# An antibody Fv against toluene monooxygenase

Target, toluene monooxygenase from Pseudomonadota (possibly a single domain): MALFPIIGRFEGDFVPHLCPVDTDDTMPVIAEKVAVHSVARRVPPNPDAQGYEVLVDGEVIAEDRTLGELNLAPLYWVDVRWKRA

Starting Fv, numbered sequentially along each chain: VH: DVQLQESGPSLVKPSQTLSLTCSVTGDSGTSKHWSWIRKFPGNRLEYMGYVNYRGNSYYNPSLKSRISITRDTSKNQYYLDLNSVTTEDTATYYCANRLLSYWGQGTLVTVSA VL: DIVLTQSPATLSVTPGNSVSLSCRASQSVTYLLHWYQQKSHESPRLLIKYTRTRMSGIPSRFRGRGRGTRFRLSINSVETEDFGMYFCQQYYSKPYTFGGGTKLEIK

A model of the two together, with the target as the first chain:
């Protein structure tokens, strides 16, 4: 619904990025908007991965949740990594 | 589990407003994101839009300002209004959840003079 | 809008044989591609979300793969219950769009 800024960092990249996202974006969409700044640049592609995980304050956020549901402050740190197991 | 059911008229005249209701029963939980999709003759599916958990709506630009999706959370009902219909709006209309993993049964709406 | 092109439009198969259905996107949808089955007089049923994750109750003979613009749905050893329409759908960019479908029918 609305544009919202986050600070995204992909696991393995030490450069965080300002990522404009949508408050109605689900976690996989958030993850891709972060990943495009890192994967195939400082982070090698992983063709065997089954997607991404999004973490806020160290906790994995369920895939079907939207950014707006998290009630984050603007520019909040969001970590992204290759989905495990 | 969640069950969805569409209701409304099966026949609407051109230039009128098509109005449908989606009634949600079962474990609707705390998530209130519900979508409308339609299937045209010839098996073409179109994502029409949604209303989110805060009551804000998204509409497919192809429907421009003709569409309105609203809700009444006290009744657990979600509404589709499509204004100024033409015969090209004849389709089966479905409501569904965010991931489109639960679909209603669908209701055929025919637009004909 | 992201256009999803499914091929073939119709696929005739003898039960027991394996098939592969194609979905091509006009631009990258990453892995945010879902597959639906719709049988006559039924609502669409989500089979596979996020390219390769089978929904609960979906037999292992259904497998998805792909990334970016090219996706496939494989059905190993097709059973009579598998005949019907199959749609791909992207959930990457609004407006979300569907492919035109592949009809799987008995040969």
């Amino acid at each position: 619904m609305a544009l919202f800024p986050i600070i995204g960092r992909f696991e393995g990249d030490f450069v965080p990025h300002l990522c404009p996202v949508d408050t109605d974006d689900t976690m996989p969409v958030i993850a891709e908007k972060v990943a495009v700044h890192s994967v195939a640049r400082r982070v090698p592609p992983n063709p065997d991965a089954q997607g991404y995980e999004v973490l806020v304050d160290g906790e994995v956020i369920a895939e079907d949740r939207t950014l707006g549901e998290l009630n984050l402050a603007p520019l909040y740190w969001v970590d992204v990594r290759w989905k495990r197991a | 589990d969640v069950q969805l059911q569409e209701s409304g008229p099966s026949l609407v005249k051109p230039s009128q407003t098509l109005s449908l209701t989606c009634s949600v029963t079962g474990d609707s939980g705390t998530s209130k994101h519900w979508s409308w999709i339609r299937k045209f003759p010839g098996n073409r599916l179109e994502y029409m839009g949604y209303v989110n958990y805060r009551g804000n709506s998204y509409y497919n630009p192809s429907l421009k300002s003709r569409i309105s999706i609203t809700r009444d959370t006290s009744k657990n009902q979600y509404y589709l209004d499509l204004n100024s219909v033409t015969t090209e709006d004849t389709a089966t209309y479905y409501c569904a959840n965010r991931l489109l993993s639960y679909w209603g049964q669908g209701t055929l709406v025919t637009v004909s003079a | 809008d992201i256009v999803l092109t499914q091929s073939p439009a119709t696929l005739s198969v003898t039960p027991g044989n394996s098939v592969s259905l194609s979905c091509r996107a006009s631009q990258s949808v990453t892995y945010l591609l879902h597959w639906y089955q719709q049988k006559s007089h039924e609502s669409p049923r989500l089979l596979i979300k996020y390219t390769r994750t089978r929904m609960s109750g979906i037999p292992s003979r259904f497998r998805g793969r792909g990334r970016g613009t090219r996706f496939r749905l494989s059905i190993n050893s097709v059973e009579t219950e598998d005949f019907g329409m199959y749609f791909c759908q992207q959930y990457y960019s609004k407006p979300y769009t569907f492919g035109g479908g592949t009809k799987l029918e008995i040969k």

All structures and binding effects described here were computed, not measured.

1. Heavy-chain Y50->H, N52->V and L99->N together lowered predicted affinity. They removed an aromatic hydroxyl and an amide from CDR-H2 and made a CDR-H3 position polar. Neither this mutant nor the starting Fv docked reliably, so contacts could not explain the decline. The starting Fv remained the baseline.

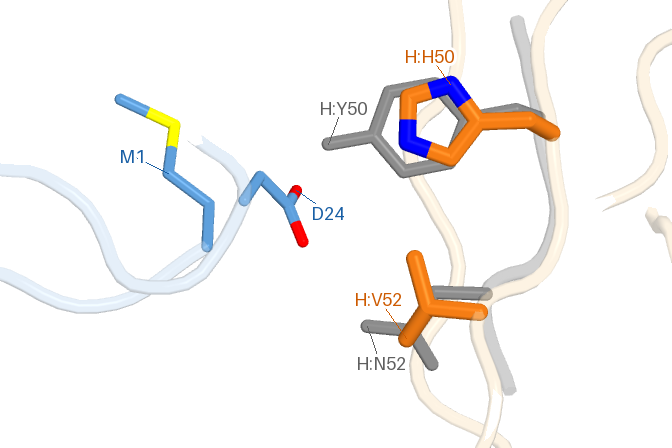
Heavy-chain Y50->H and N52->V near target M1 and D24, with old side chains gray, new ones orange and target residues blue. Dashes in these pictures mark polar contacts in a single prediction; the text counts only contacts that most of the models share.

2. Light-chain Y50->R gave a poorer predicted binder and was discarded. A flexible cation replaced a CDR-L2 ring, but with the binding mode still uncertain, no particular contact could be blamed.

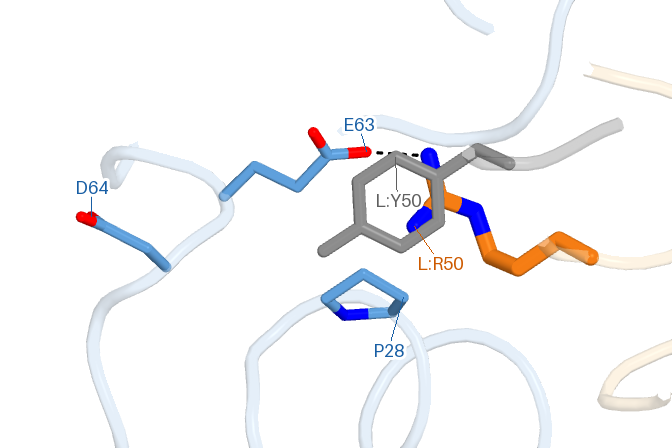
Light-chain Y50->R with target P28, E63 and D64.

3. The mutant combining light-chain K49->G, R52->L and Y92->K underperformed in silico and was dropped. It lost positive charges in the framework and CDR-L2 and gained one in CDR-L3. Again, there was no dependable complex to interpret.

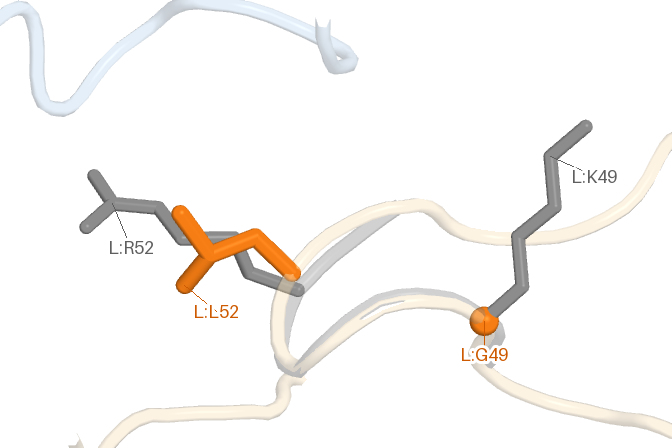
Light-chain R52->L and K49->G, with the old binder laid onto the new pose and no target residue close enough to draw.

4. Heavy-chain T30->S and L99->T with light-chain Y92->L left predicted affinity about the same. A binding mode did emerge, in which the CDR-L3 leucine grazed target V29 and E32, while neither new heavy-chain residue made a lasting contact. The baseline stood.

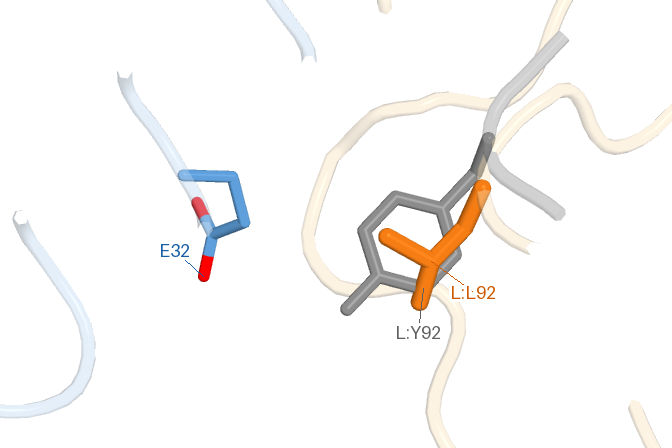
Light-chain Y92->L beside target E32.

5. With heavy-chain Y50->M alone, the modelled interaction got weaker. Methionine lacks tyrosine's ring and hydroxyl, and either might have mattered, though uncertain docking left the cause open. Tyrosine was retained.

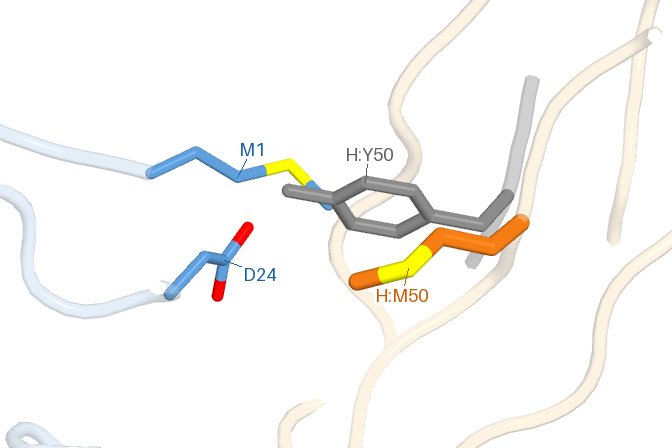
Heavy-chain Y50->M near target M1 and D24.

6. Heavy-chain R98->Y was predicted to stabilize the complex greatly. Where the baseline had no settled binding mode, the new CDR-H3 tyrosine hydrogen-bonded to the backbone of target D24 and packed against T26 and T66. Its rigid ring probably suited the two threonine side chains while holding the hydroxyl in place. This single mutant became the baseline.

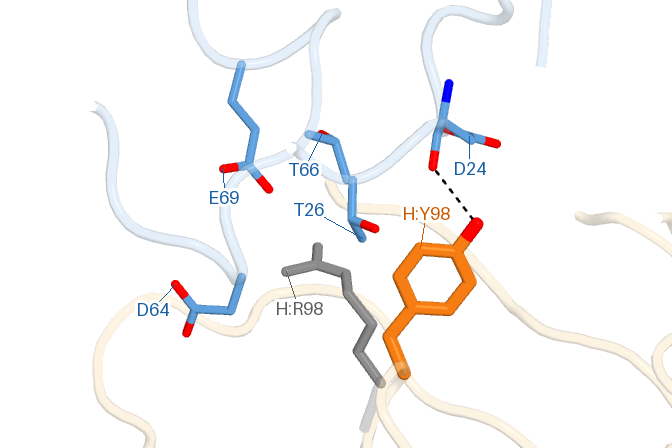
Heavy-chain R98->Y among target D24, T26, D64, T66 and E69.

7. Pairing heavy-chain Y50->L with light-chain R52->Y produced a poorer predicted binder. Heavy-chain Y50 had packed on target D24 and hydrogen-bonded to it, whereas leucine only lay against M1. Light-chain position 52 traded a hydrogen bond to the target P47 backbone for packing on Q50. Heavy-chain H33 picked up a bond to D24, but heavy-chain T30 and Y53 lost theirs to D64 and G68. The net loss of polar contacts may have been responsible, and neither mutation was kept.

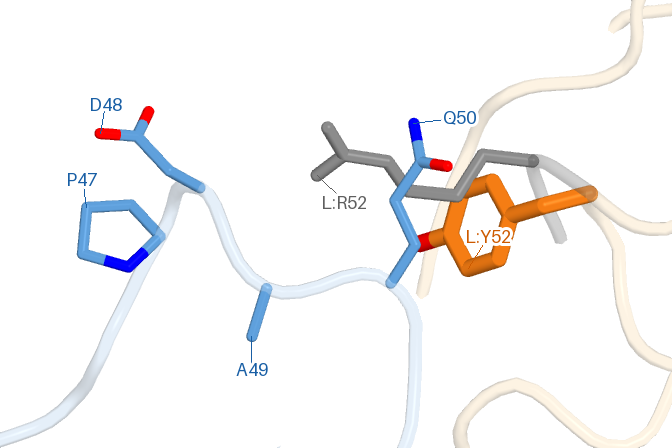
Light-chain R52->Y beside target P47, D48, A49 and Q50.

8. Predicted affinity fell sharply with heavy-chain Y53->K, N56->S and Y98->L, and the mutant no longer docked reliably. In the baseline, Y53 had bonded to the target G68 backbone and packed on G68 and E69, while N56 had rested against M1. Leucine at 98 could not reproduce tyrosine's bond to D24. Removing both tyrosines was a plausible cause, although the three effects were not separable. The baseline was unchanged.

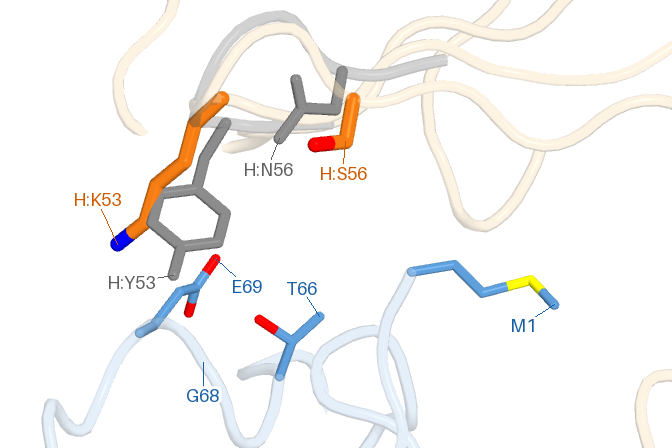
Heavy-chain Y53->K and N56->S with target M1, T66, G68 and E69.

9. Light-chain T30->S and R52->S made little difference in silico. Serine 30 in CDR-L1 kept threonine's packing on target E32 and added a hydrogen bond to it. Serine 52 was too short to retain arginine's bond to the P47 backbone. Elsewhere, light-chain R67 gained a bond to target Y52 and heavy-chain T30 lost one to D64. Gains and losses may have cancelled, and the pair was not adopted.

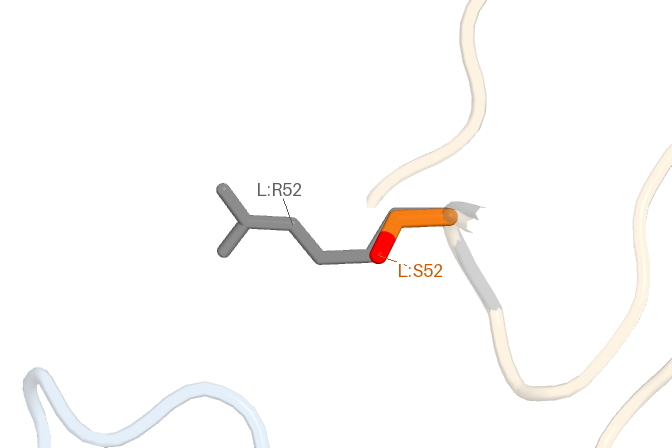
Light-chain R52->S, with the old binder laid onto the new pose and no target residue near enough to show.

10. Heavy-chain S57->A and L99->T, together with light-chain T30->S, strengthened the modelled interaction. Position 57 only brushed target M1 before and after, and position 99 went from packing on D64 to light contact with T26 and D64. Light-chain S30 again hydrogen-bonded to E32, this time with light-chain R52 preserved. That bond may have helped, as may having less hydrocarbon beside acidic D64, but no mutation was tested alone. All three entered the baseline.

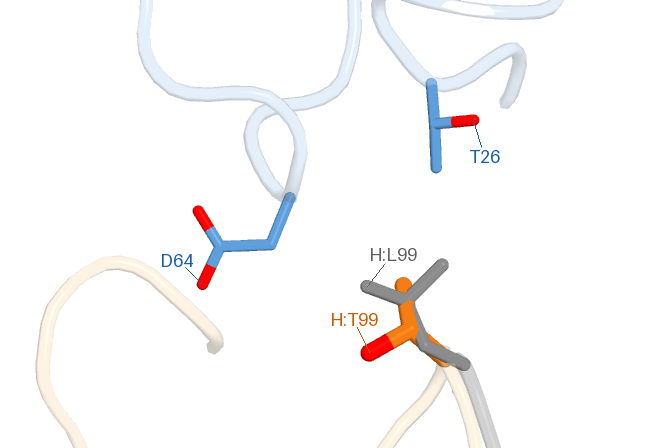
Heavy-chain L99->T near target T26 and D64.

11. Heavy-chain T30->I, Y58->L and Y98->R were predicted to destabilize the complex severely. Isoleucine lost threonine's hydrogen bond to target D64 and its packing on R65, while L58 packed on M1, which tyrosine had only grazed. Arginine 98 still lay against T26 and T66, and it formed a salt bridge with E69 and a bond to the D64 backbone, but it gave up the D24 backbone bond. Together with mutant 6, this suggested that tyrosine's fit mattered more here than charge pairing. The mutant was rejected.

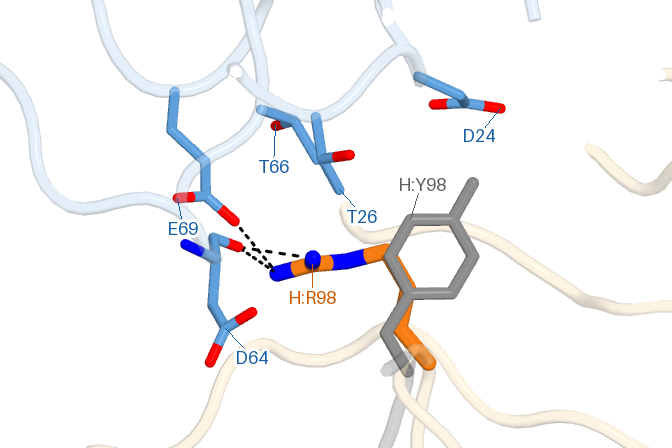
Heavy-chain Y98->R among target D24, T26, D64, T66 and E69.

12. Combining heavy-chain K32->R and Y50->V with light-chain Y31->F gave a much poorer predicted binder, with no reliable docking. Heavy-chain K32 had only skimmed target E69, and light-chain Y31 had packed on target Y52. Those two replacements were conservative, so suspicion fell on valine, which could not supply the hydrogen bond from heavy-chain Y50 to D24. None was carried forward.

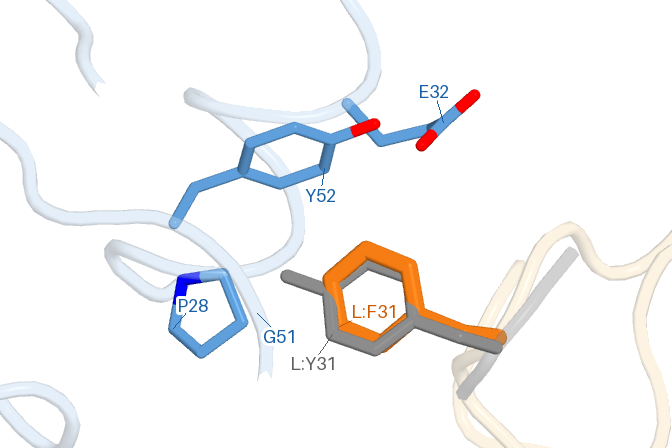
Light-chain Y31->F with target P28, E32, G51 and Y52.

13. After heavy-chain H33->L, predicted affinity was essentially unchanged. Packing at this CDR-H1 position moved from target T66 to D24. Heavy-chain T30 let go of D64 and R65, while light-chain Y31 gained contact with G51 and light-chain R67 bonded to target Y52. The interface seemed to rearrange without net benefit, and the baseline held.

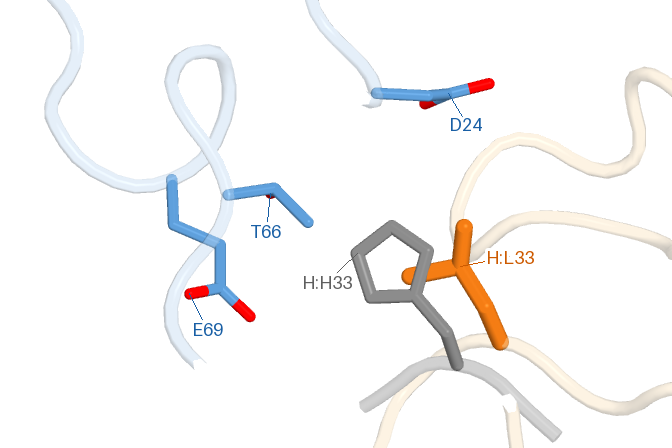
Heavy-chain H33->L near target D24, T66 and E69.

14. The mutant with heavy-chain H33->N and light-chain Y92->L outperformed the baseline in silico. Asparagine only grazed target D24 and T66, where histidine had packed on T66. Leucine lightly touched V29 and E32, where tyrosine had made no lasting contact. Much of the rearrangement in mutant 13 recurred, and light-chain R52 also gained a bond to the target D48 backbone. The smaller side chains may have let the Fv seat better, though the direct contacts explained little. Both mutations joined the baseline.

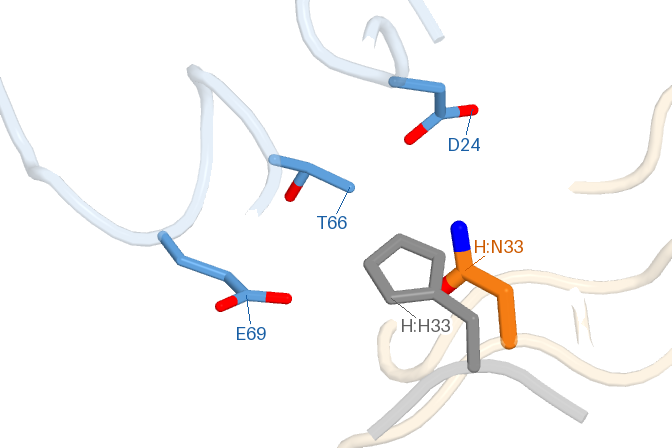
Heavy-chain H33->N near target D24, T66 and E69.

15. Heavy-chain G29->I and R54->N with light-chain Y91->A neither strengthened nor weakened the modelled interaction appreciably. Position 29 stayed clear of the target, and position 54 lost faint contacts with G68 and N71. Alanine 91 gave up tyrosine's packing on T26 and just reached V29. New hydrogen bonds, from heavy-chain N33 to D24 and from light-chain Y31 to the target Y52 backbone, may have compensated. The baseline was kept.

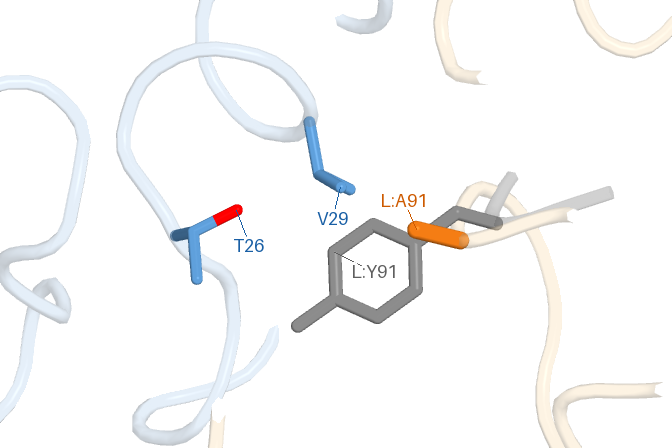
Light-chain Y91->A beside target T26 and V29.

16. Heavy-chain R54->N with light-chain R52->S and Y96->P yielded a comparable predicted binder and was not adopted. Position 54 again shed its faint contacts, and position 96 had no steady contact in either form. Serine 52 lost arginine's bonds to the backbone of target D48 and A49 and its packing on Q50, while heavy-chain Y50 gained packing on M1. The grip on that target loop therefore appeared dispensable.

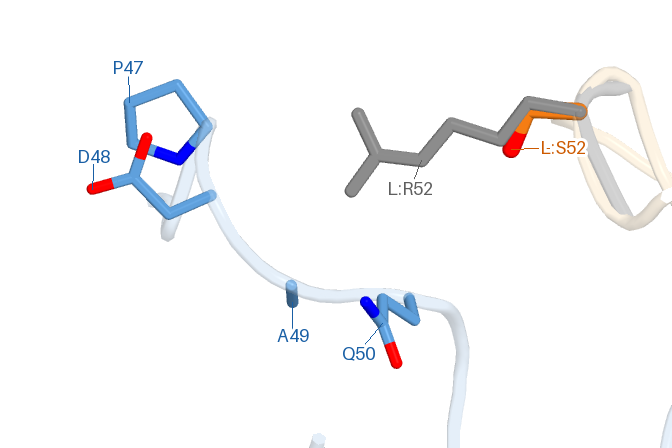
Light-chain R52->S beside target P47, D48, A49 and Q50.

The best design was mutant 14, carrying heavy-chain H33->N, S57->A, R98->Y and L99->T, and light-chain T30->S and Y92->L. It was a far better predicted binder than the starting Fv, with an interface modelled at moderate confidence.

Final sequence: VH: DVQLQESGPSLVKPSQTLSLTCSVTGDSGTSKNWSWIRKFPGNRLEYMGYVNYRGNAYYNPSLKSRISITRDTSKNQYYLDLNSVTTEDTATYYCANYTLSYWGQGTLVTVSA VL: DIVLTQSPATLSVTPGNSVSLSCRASQSVSYLLHWYQQKSHESPRLLIKYTRTRMSGIPSRFRGRGRGTRFRLSINSVETEDFGMYFCQQYLSKPYTFGGGTKLEIK

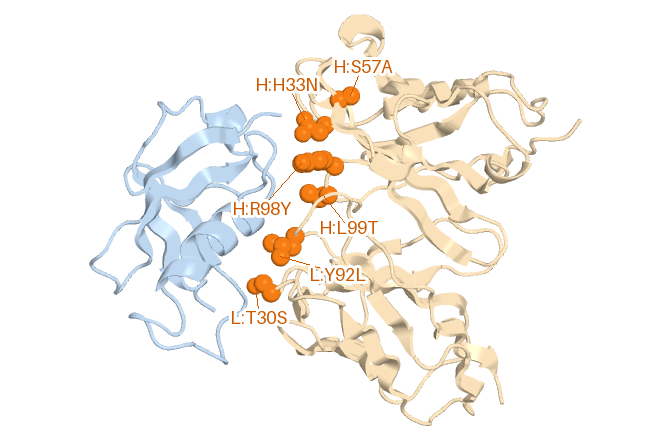
The final complex, with the target pale blue, the Fv pale orange and side chains that differ from the start as orange spheres.

The predictions favored uncharged hydrogen-bonding side chains around target D24. Tyrosine at heavy-chain 98, the only mutation shown to help by itself, bonded to its backbone and covered T26 and T66, while heavy-chain Y50 and N52 also bonded to D24. On the light chain, the best design offered a small hydroxyl, S30, to target E32, and cations, K49 and K94, to E63 and D22. Light-chain L32 and Y50 supplied nonpolar surface for target P28, with L32 also covering V29, and light-chain Y31 and R67 engaged target Y52.

The predictions disfavored arginine at heavy-chain 98, even when it formed a salt bridge. Every mutant that replaced heavy-chain Y50 also fared worse, as did arginine at light-chain 50. Heavy-chain R54 and light-chain R52, Y91 and Y96 appeared more tolerant of change, at least in the combinations tried.